The target is the MGS-like domain of the carbamoyl phosphate synthase large chain from Clostridium perfringens.

Target sequence: MYTGDKGKTILATIKKHDKKEFMELSKDLDKLGYNFIATTGTANELREAGIDAKEVRRIGEESPNIMDLIKNKEIDLVVNTPTKANDSKRDGFHIRRAAIERNIGVMTSLDTLKALVELQKEGAHNRELEVFNLI

Starting nanobody, numbered sequentially along the chain: QVQLQESGGGLVQAGGSLRLSCAASGITLRGNSVAWYRQTPGKQRERIAIITMGGKILYVDSVKGRFTISRDDAKNTMYLQMNSLIPEDTAVYYCNLRFLEGVRWYDFWGRGTQVTVSS

Predicted structure:
Amino acid sequence: MYTGDKGKTILATIKKHDKKEFMELSKDLDKLGYNFIATTGTANELREAGIDAKEVRRIGEESPNIMDLIKNKEIDLVVNTPTKANDSKRDGFHIRRAAIERNIGVMTSLDTLKALVELQKEGAHNRELEVFNLI
Amino acid sequence: QVQLQESGGGLVQAGGSLRLSCAASGITLRGNSVAWYRQTPGKQRERIAIITMGGKILYVDSVKGRFTISRDDAKNTMYLQMNSLIPEDTAVYYCNLRFLEGVRWYDFWGRGTQVTVSS
């Protein structure tokens, strides 16, 4: 059962005000063959938009959680839009650092994600996700 | 060993119809996401129809109203009914199954079947 092509998996942690734009981009990413893992609220919104998603627990919650997935290299791209306020600010920092330490691409801006989607629609190779490492 | 096998492609005149089939072995379609893609030379594969794990059916605008995706879980087979075909529908058509194991997604693909629509 493990002989299929491993899909490109996106971990999405998206602040409330960015979710509408993210869902539109996610439709394009879904069509391009990307798969989604997200926290409960984002996962539910992905499913309502017609995009399959696997739910994951937040950092600091019981294993398996976001940090376990990053450490085990289950994630190919992190999309984390910063929150205005602060509780999620600390989680975002830890997520981004853990991803960078493991050479997982990190995007903190939907404008950057949008540019990537547009490049990929024009036939750009998947390896261009790797140049979007923030560190 | 997982296999997806497309059939039903061929040459058809514009305005005609074809029904593509994709038989799966080594994996069940039930509970998994299934889709049809197509590809023309020099372009990326385009997903044109999907049934999500939750059963939602979506089409790209260029095929809405003309194509119908379906599946028969008892036969472990998915289908694409293609009506009102136009020359722009000429492509290699691939079936796809998306499988989730734990937190890891896997994609399985057929080898493709050629559809050619003549004017």

All structures and all gains, losses and neutral effects described here are computational estimates, not measurements.

## Candidate 1

The predicted effect of p.Phe99Ser + p.Tyr106Phe on binding is neutral. In the binder's CDR3, position 99 makes no stable contact with either side chain. Tyr106 lies against target Tyr2, whereas Phe106 only grazes target Asp5; new packing of binder Phe108 on target Thr3 may compensate. The starting design remains the template.

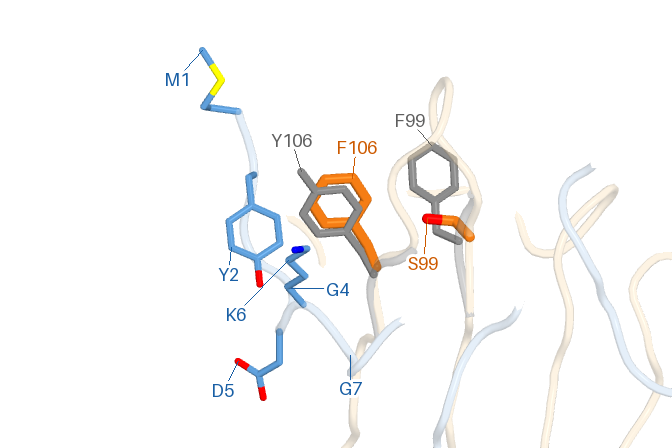
Substitutions p.Phe99Ser + p.Tyr106Phe near target Tyr2 and Asp5, with old side chains gray, new ones orange and target residues blue. These views use one predicted model apiece and draw its polar contacts as dashes; the description keeps to bonds found in a majority of the models.

## Candidate 2

Our calculations indicate that p.Met53Glu + p.Lys56Gly + p.Arg104Asn strongly disfavors complex formation, leaving no reliable pose. In the template's CDR2, Met53 packs against target Asp52 and Lys56 hydrogen-bonds to the backbone of target Glu48, while Arg104 in CDR3 pairs with target Glu74. Adding an acid and removing two bases plausibly suits these acidic partners poorly.

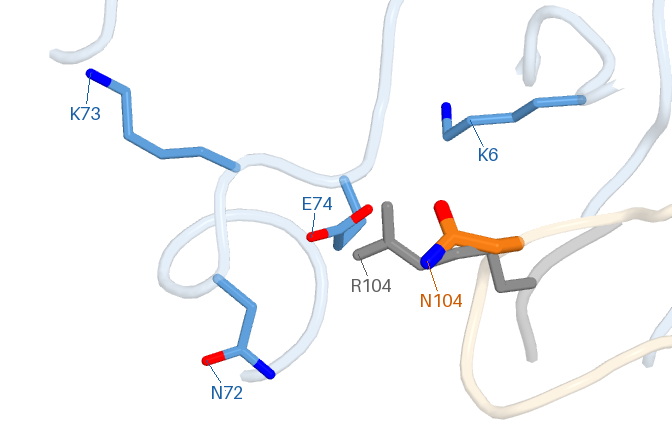
Substitution p.Arg104Asn near target Lys6 and Glu74.

## Candidate 3

The model suggests that p.Gly102Val + p.Phe108Ile greatly weakens the interface, and no dependable pose emerges. In the template, Gly102 skims target Lys54 and Phe108 rests on target Gly4. A β-branched residue may restrict a CDR3 conformation that glycine allows, although the two effects cannot be separated.

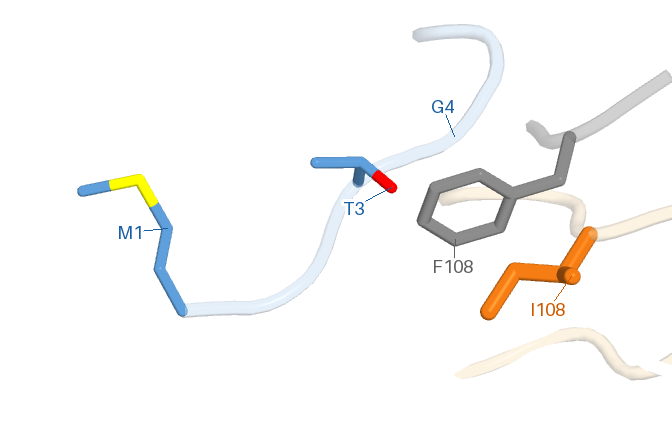
Substitution p.Phe108Ile near target Thr3 and Gly4.

## Candidate 4

With p.Gly26Ala + p.Trp105Val + p.Asp107Asn, the binder is expected to grip the target about as tightly as the template, which is retained. Val105 keeps the backbone hydrogen bond to target Gly7 and the packing on Asn35, but lacks tryptophan's reach to Asp52 and Ala53. New contacts from binder Val103 to target Asn35 and Ile37 may offset this. Asn107 preserves the backbone bond to target Asp5, and position 26 stays outside the interface.

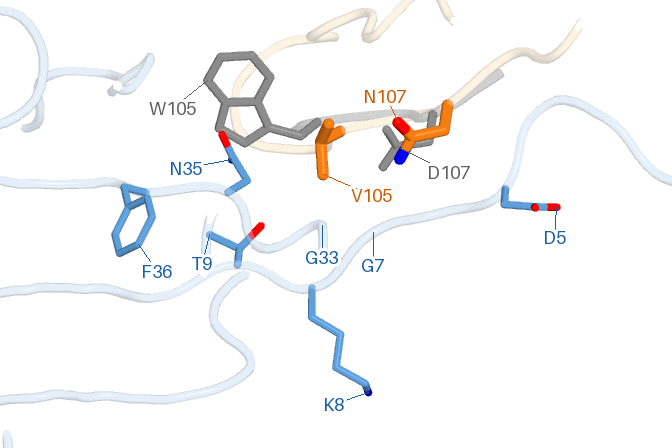
Substitutions p.Trp105Val + p.Asp107Asn near target Asp5, Gly7 and Asn35.

## Candidate 5

The pair p.Thr52Ser + p.Glu101Val is likely an improvement, and becomes the template. Binder position 52 brushes target Gly50 and Asp52 both before and after. Val101 gives up glutamate's hydrogen bond and packing with target Tyr2, while binder Arg104 gains hydrogen bonds to the backbone of target Gly7 and Lys73. Releasing Tyr2 may let CDR3 settle differently, but neither substitution is tested alone.

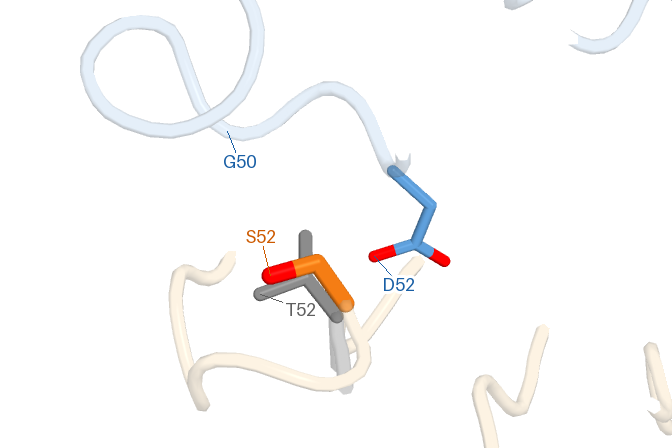
Substitution p.Thr52Ser near target Gly50 and Asp52.

## Candidate 6

Introducing p.Tyr106Thr + p.Asp107Ser lowers predicted affinity. Tyr106, which now leans on target Lys6, gives way to a threonine that scarcely reaches Asp5. Ser107 maintains the backbone bond to target Asp5, but binder Arg104 and Trp105 both lose their hydrogen bonds to target Gly7, suggesting a disturbance of the neighboring loop.

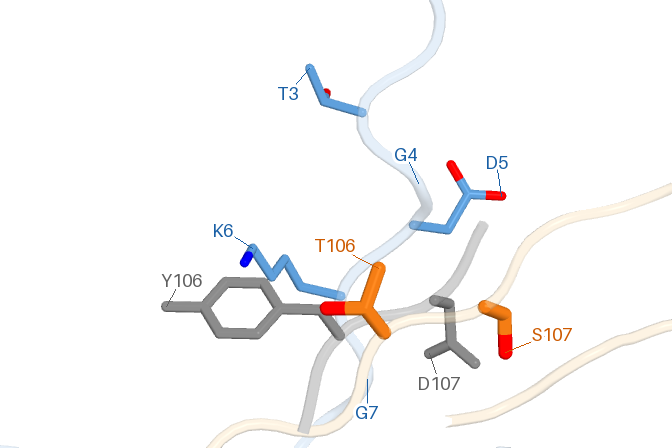
Substitutions p.Tyr106Thr + p.Asp107Ser near target Asp5, Lys6 and Gly7.

## Candidate 7

The computed effect of p.Tyr106Gly + p.Asp107Asn is favorable, and both substitutions enter the template. Gly106 abandons the packing on target Lys6, while Asn107 still hydrogen-bonds to the backbone of target Asp5. Binder Arg98 trades its contacts with target Asn35 for a salt bridge to Asp52, and binder Leu100 regains packing on target Lys54. Glycine's flexibility may permit this adjustment where threonine does not.

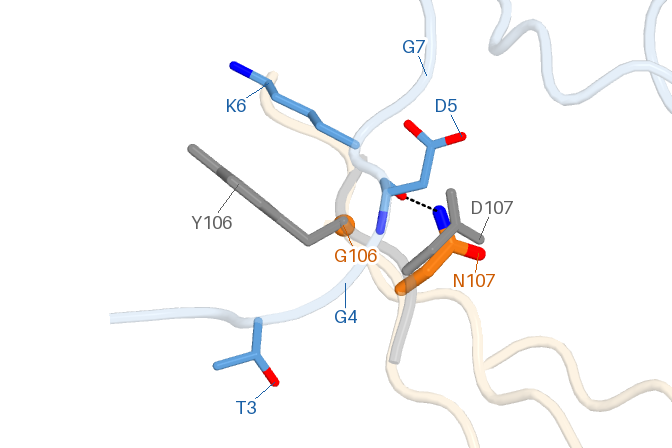
Substitutions p.Tyr106Gly + p.Asp107Asn near target Asp5 and Lys6.

## Candidate 8

Our calculations indicate that p.Thr28Leu + p.Leu100Ala disfavors complex formation. Position 28 in CDR1 has no lasting contact in either form. Ala100 still meets target Lys54, but binder Val103 shifts from target Lys54 and Glu74 toward Ile37. The larger leucine may help hold this part of CDR3 in place.

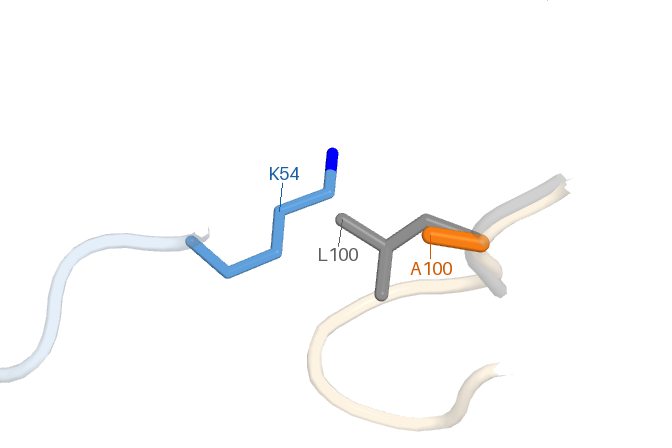
Substitution p.Leu100Ala beside target Lys54.

## Candidate 9

According to the model, p.Ser52Gly + p.Phe99His weakens the interface severely, with no credible pose. In the template, Ser52 lies at the fringe of target Gly50 and Asp52, and Phe99 has no regular partner on the target. These sparse contacts do not explain the result.

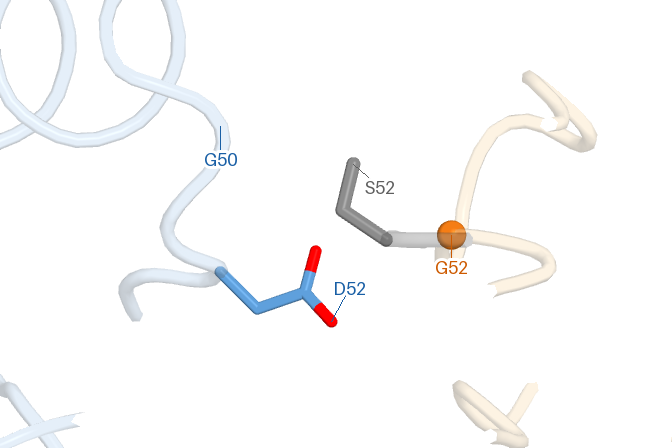
Substitution p.Ser52Gly near target Gly50 and Asp52.

## Candidate 10

Once p.Gly54Ala + p.Trp105Phe + p.Asn107Thr is made, the binder is expected to hold the target more tightly, and this candidate becomes the template. Phe105 covers target Asn35, Asp52 and Ala53 as tryptophan does, and adds Lys54. Ala54 in CDR2 lightly touches target Arg47 and Asp52, while Thr107 loses the hydrogen bond to target Asp5. Binder Arg98 also packs against target Asp52. A closer fit around this aspartate is plausible, though no single substitution can be credited.

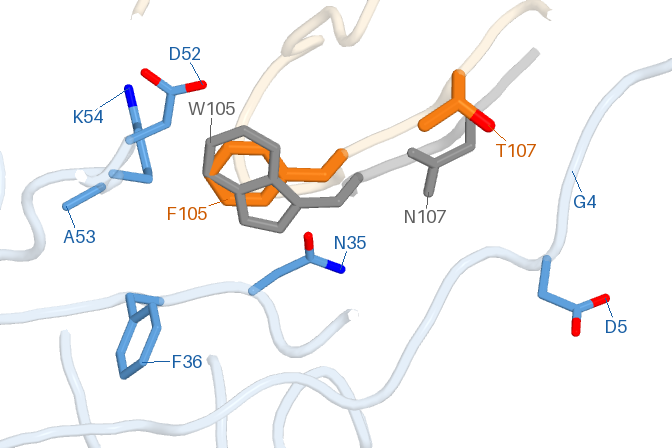
Substitutions p.Trp105Phe + p.Asn107Thr near target Asp5, Asn35, Asp52 and Lys54.

## Candidate 11

The combination p.Ser52Lys + p.Arg98Ser + p.Phe105His is likely a major setback, as the binder cannot be placed with confidence. Serine cannot reproduce the salt bridges from Arg98 to target Asp30 and Asp52. Histidine brings a more polar ring to the patch that Phe105 covers, and lysine may crowd target Gly50, against which Ser52 now sits.

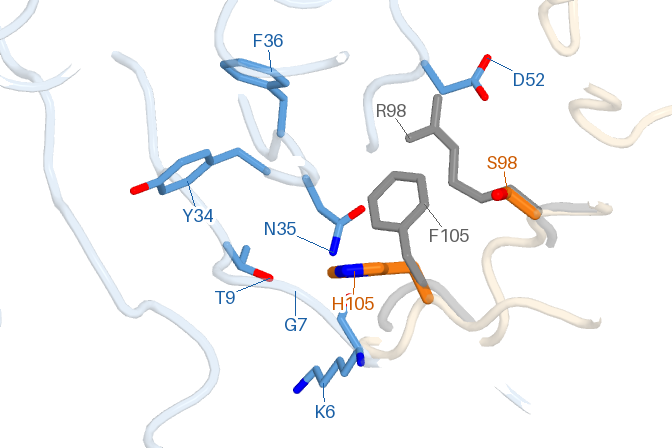
Substitutions p.Arg98Ser + p.Phe105His, overlaid on the template's pose, near target Asn35 and Asp52.

## Candidate 12

Introducing p.Val34Ile + p.Phe99Ala decreases computed affinity. Neither position engages the target before or after, yet the pose shifts: binder Leu58 leaves target Gly50 and binder Val103 leaves target Lys54. A new salt bridge from binder Arg104 to target Asp76 does not appear to compensate. The effect is presumably indirect, through the nanobody's own packing.

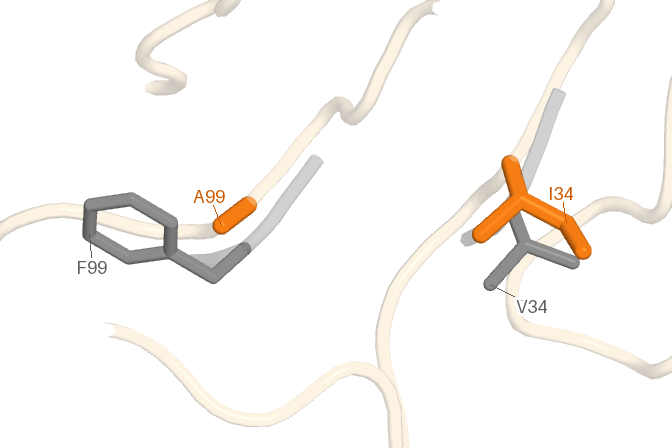
Substitutions p.Val34Ile + p.Phe99Ala, with no target residue close enough to draw.

## Candidate 13

For p.Arg30Ser + p.Val34Ile + p.Gly106Tyr, the prediction is no appreciable effect, and the template stands. Both CDR1 positions stay clear of the target. The restored Tyr106 just reaches target Lys6, and binder Thr107 gains a hydrogen bond to the backbone of target Asp5. Glycine thus seems dispensable here, and tolerance of Ile34 hints that Ala99 contributes to the preceding loss.

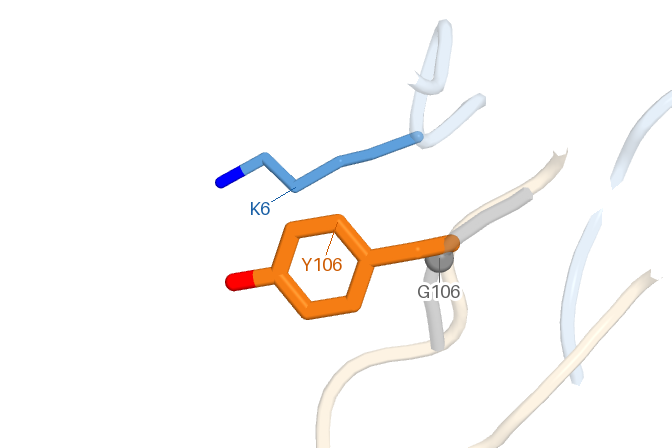
Substitution p.Gly106Tyr beside target Lys6.

## Candidate 14

Our calculations indicate that p.Leu58Ala + p.Leu100Asp strongly disfavors complex formation. Asp100 keeps leucine's contact with target Lys54 and adds a salt bridge, but Ala58 no longer reaches target Gly50. The pose moves, separating binder Ser52 from target Gly50 and binder Lys56 from its salt-bridge partner, target Glu48. The new ion pair apparently cannot make up for the loosening of CDR2.

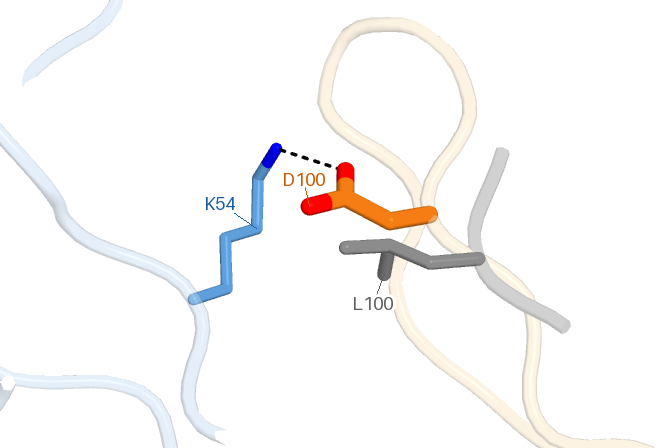
Substitution p.Leu100Asp beside target Lys54.

## Candidate 15

In the model, p.Ala54Met + p.Phe105Gln weakens the interface sharply and yields no trustworthy pose. Methionine may be too large for the spot near target Arg47 and Asp52 that Ala54 occupies. Glutamine replaces the ring lying across target Asn35, Asp52, Ala53 and Lys54. As with histidine, polarity at binder position 105 accompanies a large loss, though neither is tested alone.

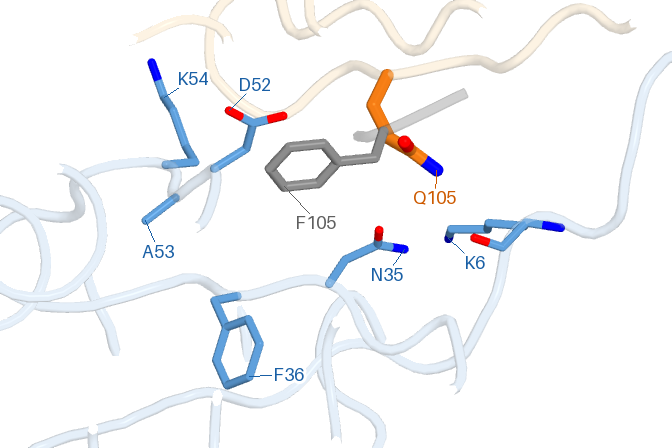
Substitution p.Phe105Gln, overlaid on the template's pose, near target Asn35, Asp52, Ala53 and Lys54.

## Candidate 16

With p.Ser33Asp + p.Arg98Lys + p.Gly102Asp, the binder is expected to grip far more loosely, and its placement is uncertain. In the template, Ser33 in CDR1 hydrogen-bonds to target Asp52, which an aspartate would probably repel. Lys98 retains the positive charge but may not span target Asp30 and Asp52 as arginine's guanidinium does. Asp102 adds a side chain where glycine skirts target Lys54.

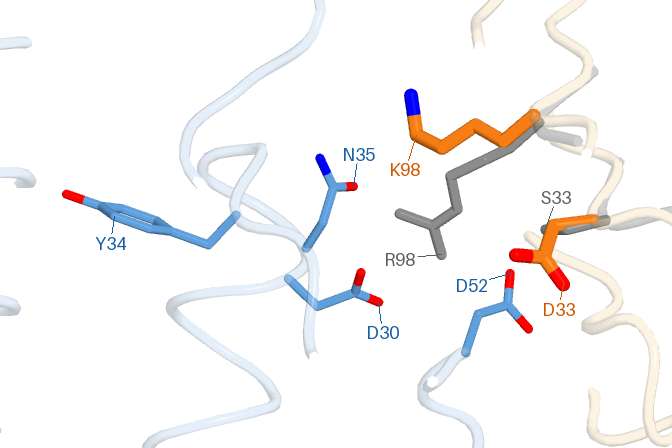
Substitutions p.Ser33Asp + p.Arg98Lys, overlaid on the template's pose, near target Asp30 and Asp52.

## Candidate 17

The pair p.Gly102Tyr + p.Phe108Ala is likely a setback. Tyr102 makes only glancing contact with target Lys54 and Pro64, Ala108 loses phenylalanine's faint contact with target Thr3, and binder Val103 comes away from target Lys54. Every replacement of Gly102 accompanies a predicted loss, consistent with a conformational role, although other substitutions are always present.

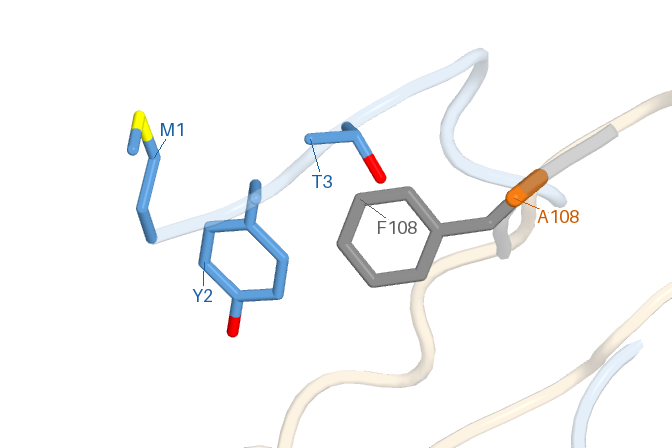
Substitution p.Phe108Ala near target Tyr2 and Thr3.

## The resulting design and the target's preferences

The best design overall is candidate 10, which differs from the start by p.Thr52Ser + p.Gly54Ala + p.Glu101Val + p.Trp105Phe + p.Tyr106Gly + p.Asp107Thr. It is predicted to bind far better, with a confidently modelled interface.

Final sequence: QVQLQESGGGLVQAGGSLRLSCAASGITLRGNSVAWYRQTPGKQRERIAIISMAGKILYVDSVKGRFTISRDDAKNTMYLQMNSLIPEDTAVYYCNLRFLVGVRFGTFWGRGTQVTVSS

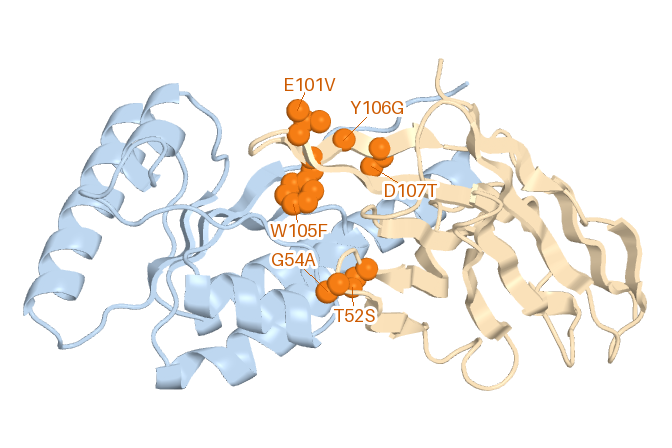
The final complex, with the target pale blue, the binder pale orange and side chains that differ from the start as orange spheres.

The predictions favor a binder that meets the target's acidic residues with bases: Arg98 for Asp30 and Asp52, Arg47 for Asp30, Lys56 for Glu48 and Arg104 for Glu74. Target Asp52 is central, also hydrogen-bonding with binder Ser33 and the backbone of Met53.

They also favor nonpolar packing, with binder Phe105 across target Asn35 and Asp52 to Lys54, Leu100 and Val103 against target Lys54, and Leu58 on target Gly50. Small side chains suit binder positions 52 and 54, and glycine suits 102. Hydrogen bonds from binder positions 101 and 107 to the target's N-terminal segment appear dispensable.

Since substitutions are only tested in groups, the cautions are inferences. The predictions argue against acids facing target Asp52, replacing binder Arg98, polar residues at 105, shortening Leu58 or Leu100, and replacing Gly102 or Phe108.